Student: The target is the mannitol/fructose-specific IIA domain (Ntr-type) of a phosphotransferase system from Peptostreptococcus russellii.

Target sequence: MIVLKKELEGQYDSIKEVYEILSCILQEEGIIKNKQNLISSLIQREELGPVEIMPNFYLPHIKTDEIEDLLIVNVEGFKNNKILFILVPEENFLSYRECVIKIIMKLDEKDFIKKMESSEKILKEYLESIQK

Starting minibinder: MSRKKTKAFKEFEKEMKELMEEIKGGKYLYNFAKSAFDIIYILYPDLTDAEAYNAVLNKIKEMYKKLQ

Predicted starting complex, target first:
């Protein structure tokens, strides 16, 4: 499980703009190969319905071949929203099944929300601690 | 397989509309439920793990009780 925290610059009107900017960042950092594949997958998921699971909390989620490890990305800078991407690899996803379910079980807890307001290191340590 | 009766579908639809209209968090709970089951389909594409689906279902029921 890879955990990243990203602070976006600028102002955005929709989560789809955030998909474009984040995918660009991930490609520039060498985390993904093809930003358009990731953008298309995220936009295609939006056609199934909204990912705002709580007020001002978005949970974009897809399976993608752009990554080889479970990738959790916490994003700040979309107005006052919290965003947690759950990106599941198409290969070896079986080893992450229980990990992702444990995260889902915690998403509505005050401690989870608080950890998303913390540093990348603190969030990573927390997400690893709930696996026990 | 037989077509489901309109009465059962109408009752489900009515409960969903009441959830969305009656409780401020109702649409967010629906989005949570859909997102959680979408993630389960990603992780279990063959629908073979009843424990995972039941755990998510129980979580959704717990959150629903908190909204009442």

Tutor: All structures and binding effects here are computed estimates that only experiments could confirm.

Student: With the starting binder as the reference, what does L43->G + Y44->R do?

Tutor: It ranks far worse. Binder L43, on helix 2, rests against target R97 and V100 and makes a backbone hydrogen bond to R97, which the neighbouring Y44 also touches. The mutant has no reliable docked position. Glycine removes a hydrophobic side chain and arginine puts positive charge near R97, so either could be responsible.

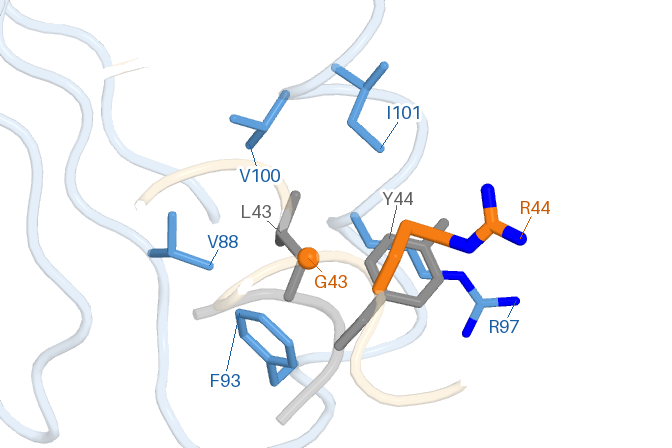
L43->G + Y44->R near target R97 and V100, with old side chains in gray, new ones in orange and target residues in blue. Only one of the repeated predictions is pictured each time, with dashes for its possible hydrogen bonds; the text follows the consensus of the predictions, so the two can differ.

Student: What about L43->K alone?

Tutor: The predicted effect is strongly negative. Lysine makes no lasting target contact, and binder I42 loses its hold on target I62, K63 and V88, despite new packing farther back along the helix. A positive charge may be unwelcome between target K63 and R97.

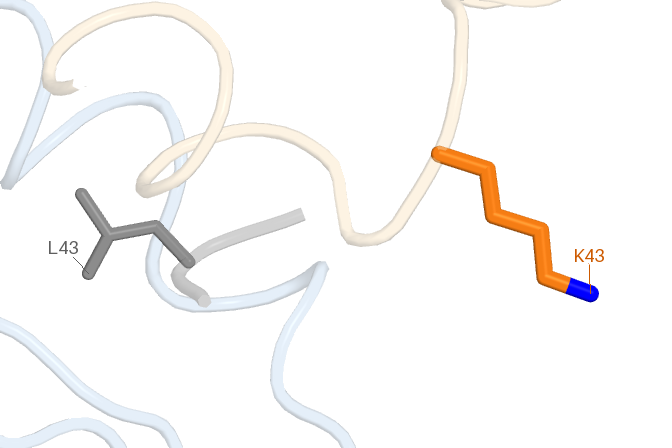
L43->K, with the old binder laid onto the new pose and no target residue near enough to draw.

Student: And S35->T, also on helix 2?

Tutor: It ranks lower. Serine only grazes the target, while threonine presses against target I53, L59 and H61, and binder L43 loses its hydrogen bond to R97. The extra methyl group may nudge the helix out of place, so added contact need not help.

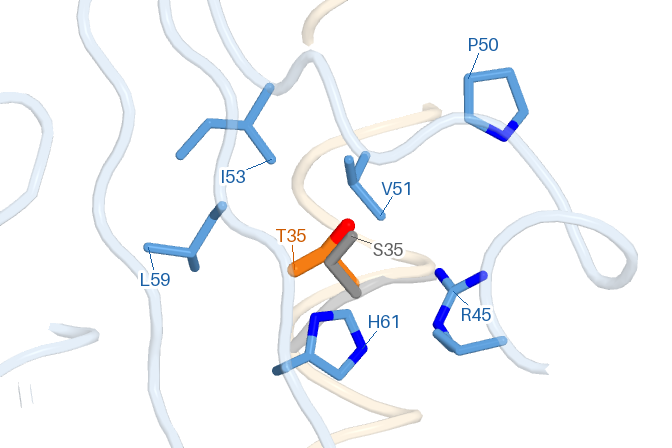
S35->T among target I53, L59 and H61.

Student: How does L43->Q fare?

Tutor: It is predicted to weaken binding greatly, and the model finds no convincing way to dock it. Glutamine's polar amide is probably a poor substitute for leucine against target V100 and the hydrocarbon stem of R97.

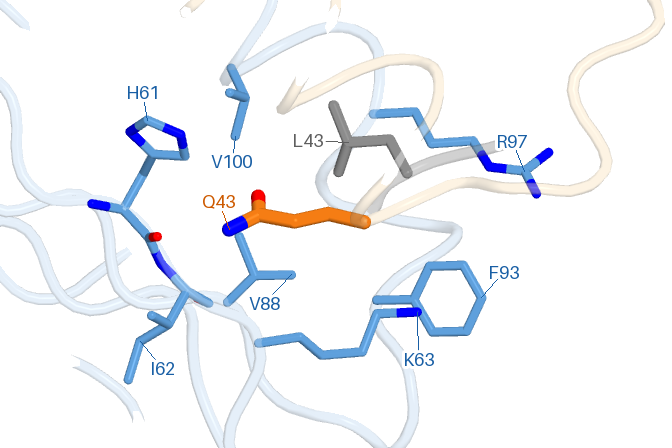
L43->Q laid onto the earlier design's pose, near target V88, R97 and V100.

Student: On helix 3, what happens with K59->Y?

Tutor: This mutant ranks much lower. Binder K59 lies against target M105, hydrogen-bonds to its backbone and forms a salt bridge with target D108. Tyrosine still touches M105 and bonds to the backbone of I104 instead, but has no charge to pair with D108.

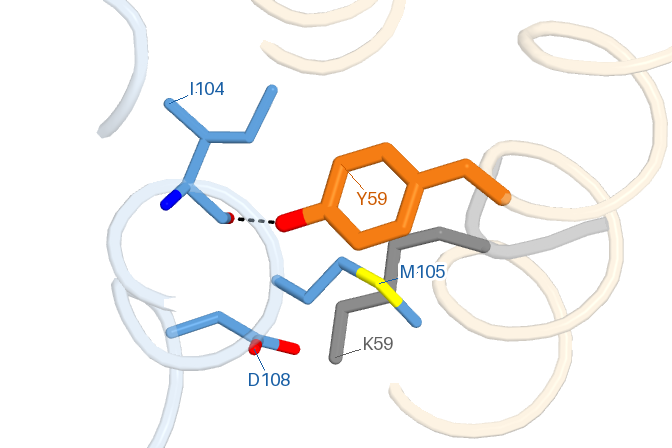
K59->Y beside target I104, M105 and D108.

Student: And K59->N?

Tutor: It is predicted to impair binding severely. The shorter asparagine only brushes target M105, losing both the hydrogen bond and the salt bridge, and binder I40 leaves target I101. Together, the two replacements suggest that lysine's reach and positive charge matter here.

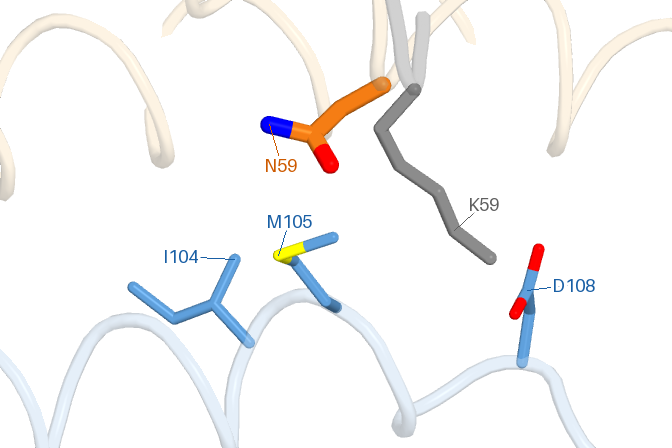
K59->N beside target I104, M105 and D108.

Student: What does L43->V do?

Tutor: The predicted effect is about neutral. Valine rests on target V88 and R97, and binder I39 picks up the contact with V100. Backbone hydrogen bonds from positions 42 and 43 disappear, but a smaller hydrophobic side chain seems adequate.

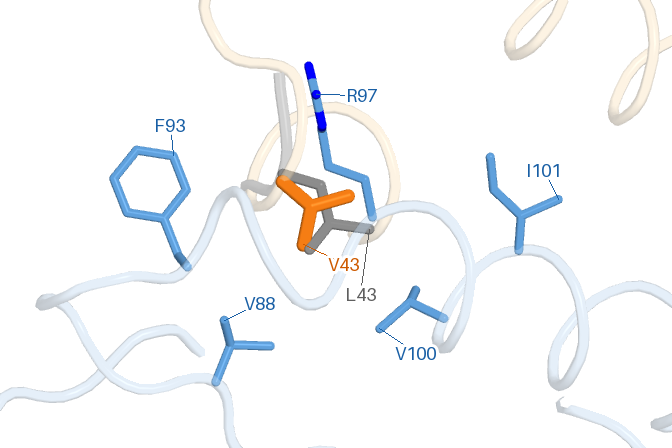
L43->V near target V88, R97 and V100.

Student: And next door, I42->L?

Tutor: It ranks about the same. Leucine keeps isoleucine's packing against target I62 and K63 and the backbone hydrogen bond to K63, giving up only V88. The site apparently accepts either shape.

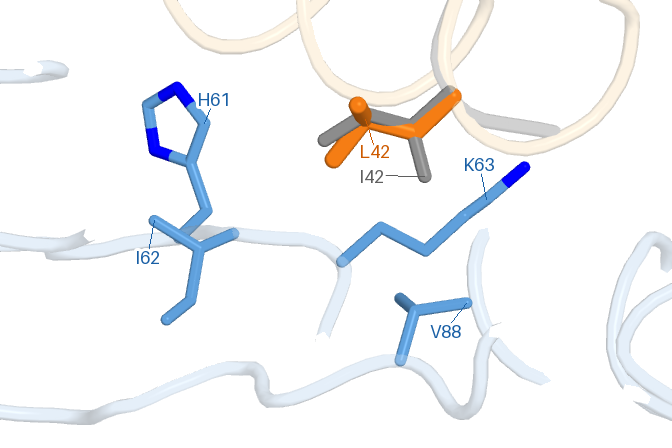
I42->L beside target I62, K63 and V88.

Student: What about F32->I?

Tutor: The predicted effect is very negative. Binder F32, on helix 2, sits against the hydrophobic target residues I53 and L107, and the mutant has no dependable binding pose. Isoleucine is hydrophobic too, so the ring's size and flat shape probably matter.

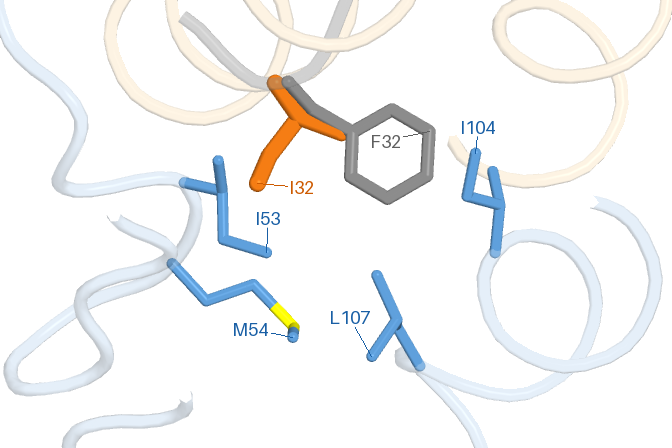
F32->I laid onto the earlier design's pose, near target I53, I104 and L107.

Student: How does P45->Y + A55->K do?

Tutor: It is predicted to strengthen binding and becomes the reference. In the loop after helix 2, tyrosine takes over proline's contact with target F93, offering an aromatic partner. On helix 3, lysine lies against target M105, which alanine hardly reached. Binder V56 also gains target I101 and I104, although L43 loses its hydrogen bond and binder D49 approaches the like-charged target E98. Extra packing may explain the gain, but neither mutation can be credited alone.

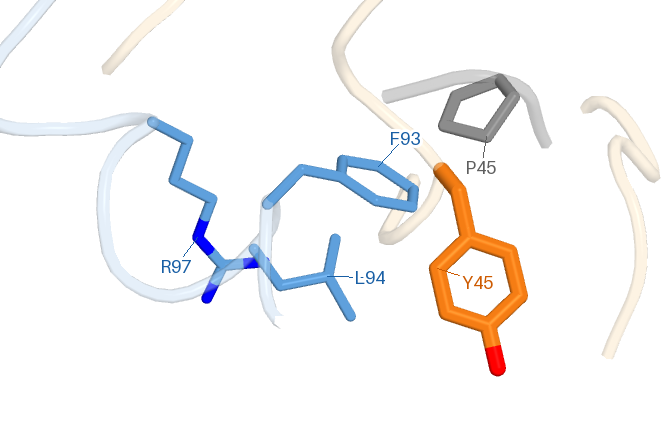
P45->Y, one of the two mutations, near target F93, L94 and R97.

Student: With those carried forward, what does G26->D do?

Tutor: It ranks higher and becomes the reference. Neither residue at this loop position holds a target contact, so any effect is probably indirect. Binder K34 now hydrogen-bonds to the backbone of target L48, and binder D38 packs against and bonds to target H61. Binder D49 moves away from target E98, while the K55 contact with M105 and the V56 contact with I101 fade. Aspartate may steady the loop leading into helix 2.

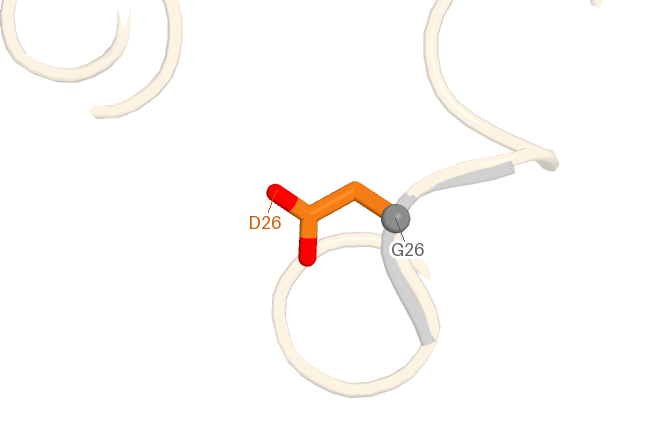
G26->D, with no target residue near enough to draw.

Student: On this reference, what about I42->E + A52->V?

Tutor: The pair is predicted to weaken binding. Glutamate forms a salt bridge with target K63 but gives up isoleucine's packing and backbone hydrogen bond. Valine on helix 3, like alanine, only skims target I101. Binder D38 also loses target H61, and F32 trades L107 for I104. The two mutations' shares are unclear.

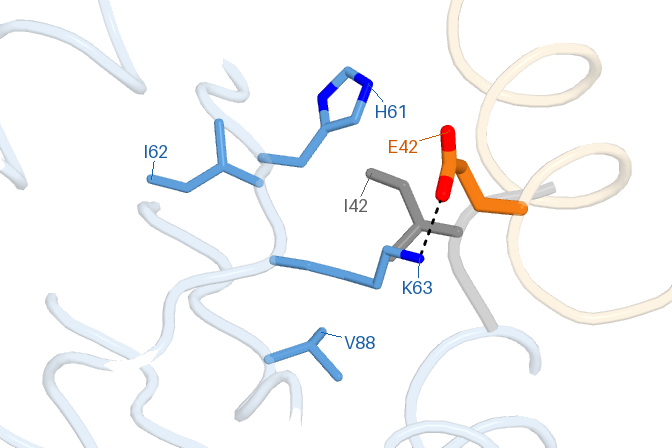
I42->E, from the pair with A52->V, near target I62, K63 and V88.

Student: And D38->S + V56->N?

Tutor: It ranks far lower, with no trustworthy docked arrangement. Binder D38 forms a salt bridge with target R45 and a hydrogen bond with H61, and short, neutral serine cannot replace that charge pairing. Binder V56 only grazes target M105, which makes D38 the likelier cause, though asparagine could also unsettle helix 3.

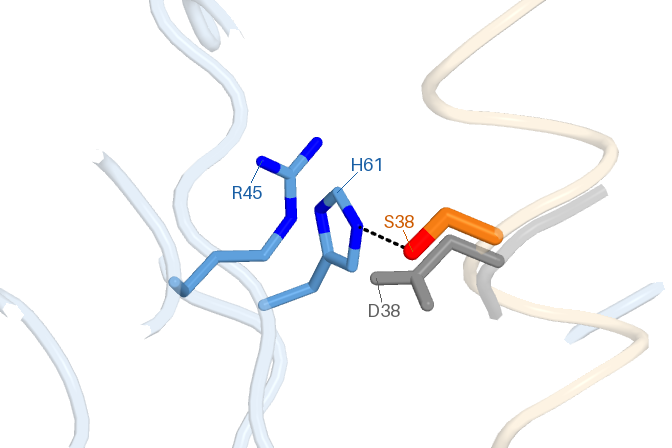
D38->S, one of the two mutations, beside target R45 and H61.

Student: What does I42->E + L47->S give?

Tutor: Predicted binding is essentially unchanged. Glutamate keeps the packing and backbone bond to target K63 and adds a salt bridge, perhaps offsetting the lost contacts with I62 and V88. Loop residue L47 had no lasting target contact, and serine only brushes target R97. Binder D38 again loses H61.

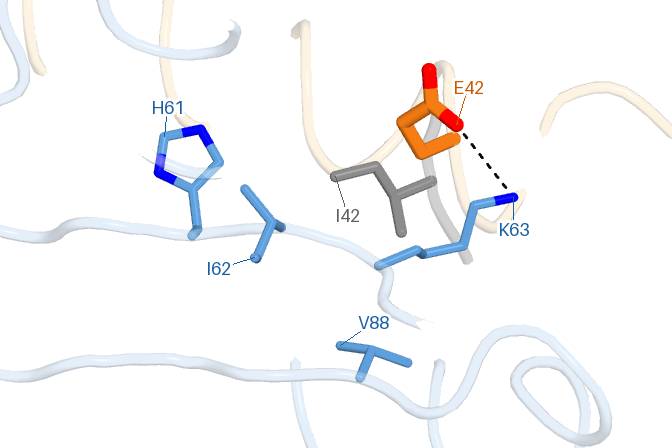
I42->E, from the pair with L47->S, near target I62, K63 and V88.

Student: And T6->S + I42->E?

Tutor: It ranks level with the reference. Position 6 stays off the interface, and glutamate now only grazes target K63 and F93, with no salt bridge. Binder D38 loses H61, but L43 gains K63 and F93, and Y44 hydrogen-bonds to target E98, which may compensate.

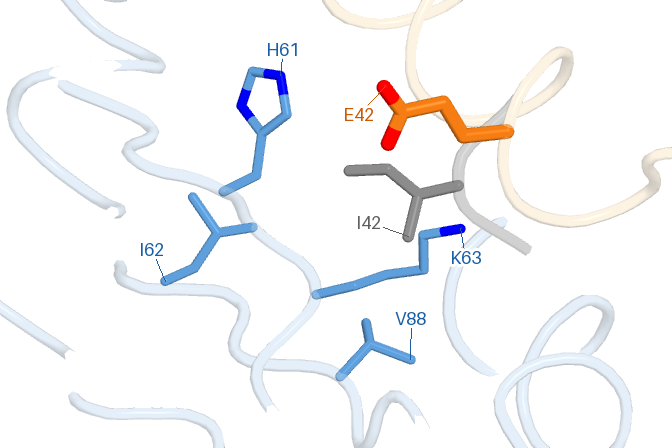
I42->E, from the pair with T6->S, near target I62, K63 and V88.

Student: What about L47->S + K66->A?

Tutor: The predicted effect is roughly neutral. Serine again skims target R97, and position 66 on helix 3 has no stable target contact either way. Binder D46 gains a salt bridge with R97, while K34 and D38 lose their bonds to target L48 and H61. These shifts may cancel out.

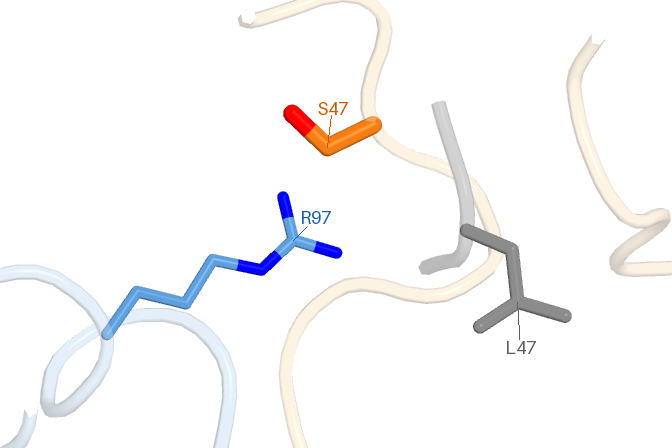
L47->S near target R97, with the old binder laid onto the new pose.

Student: How does I42->E + E51->K fare?

Tutor: It is predicted to impair binding greatly. Glutamate exchanges isoleucine's contacts for a salt bridge with target K63, and binder K34 and D38 lose target L48 and H61. Position 51 on helix 3 stays clear of the target before and after. Similar losses are tolerated in other mutants, so the contacts do not explain this drop. The charge reversal at 51 may contribute, but it is never tested alone.

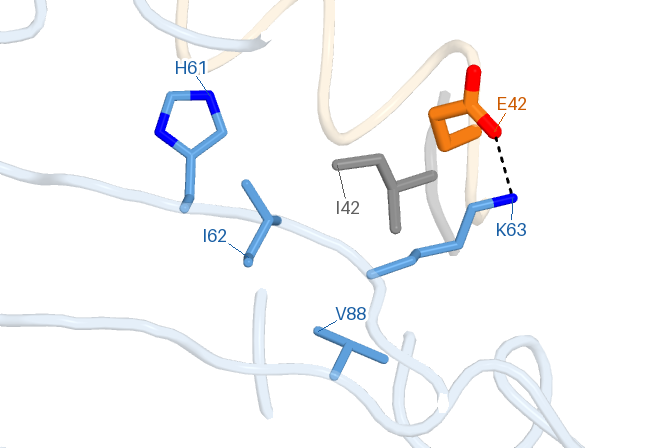
I42->E, from the pair with E51->K, near target I62, K63 and V88.

Student: And L43->E?

Tutor: It ranks about the same. Glutamate loses leucine's contacts with target V88, R97 and V100, and binder I42 comes away from I62 and V88 and loses its bond to K63. Binder F32 and A36 gain target I104, and D38 makes a backbone hydrogen bond to K63. That resembles the shift with lysine, so contacts alone do not explain the different outcome. Negative charge may suit the nearby K63 and R97 better, or the changed reference may be more forgiving.

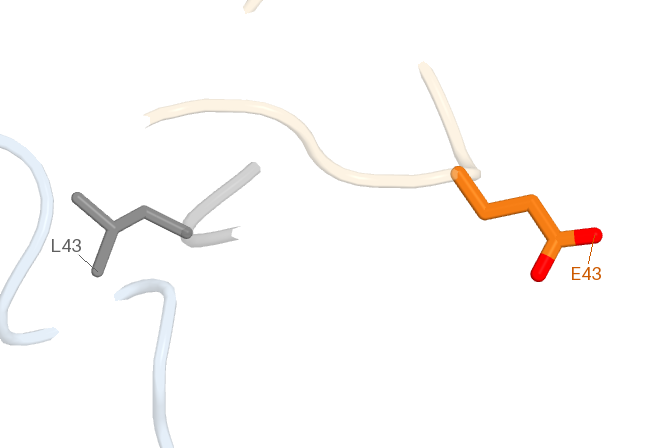
L43->E, with the old binder laid onto the new pose and no target residue near enough to draw.

Student: Which design is best overall?

Tutor: The one carrying G26->D + P45->Y + A55->K. It ranks far better than the start, and its interface is predicted with confidence.

Final sequence: MSRKKTKAFKEFEKEMKELMEEIKGDKYLYNFAKSAFDIIYILYYDLTDAEAYNKVLNKIKEMYKKLQ

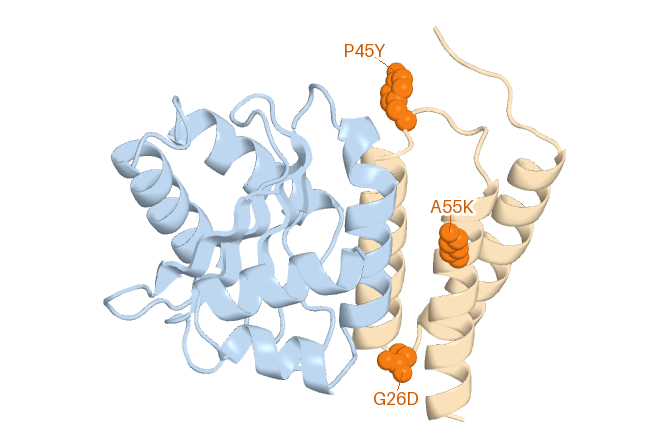
The final complex, with the target in pale blue, the binder in pale orange and side chains that differ from the start as orange spheres.

Student: So what does this target want from a binder?

Tutor: The predictions favor a largely hydrophobic helix 2 with well-placed charges around it. Binder F32 meets target I53 and L107 and seems to need its ring. Binder D38 pairs with target R45 and H61, and K59 on helix 3 supplies a long, positive side chain for target M105 and D108. Binder Y28, N31, I39 and I40 also line the interface, though they are never varied.

Small serine is preferred to threonine at 35. Position 42, against target I62 and K63, takes isoleucine or leucine, while mutants with glutamate there never rank higher despite frequent salt bridges. Position 43, by target V88, R97 and V100, suits leucine or valine, and tolerates glutamate in the final background. Tyrosine at 45, facing target F93, is favored together with lysine at 55, as is aspartate at 26, away from the target.

The predictions argue against lysine or glutamine at 43, isoleucine at 32, and tyrosine or asparagine at 59. They also disfavor L43->G + Y44->R, D38->S + V56->N, and I42->E combined with either A52->V or E51->K.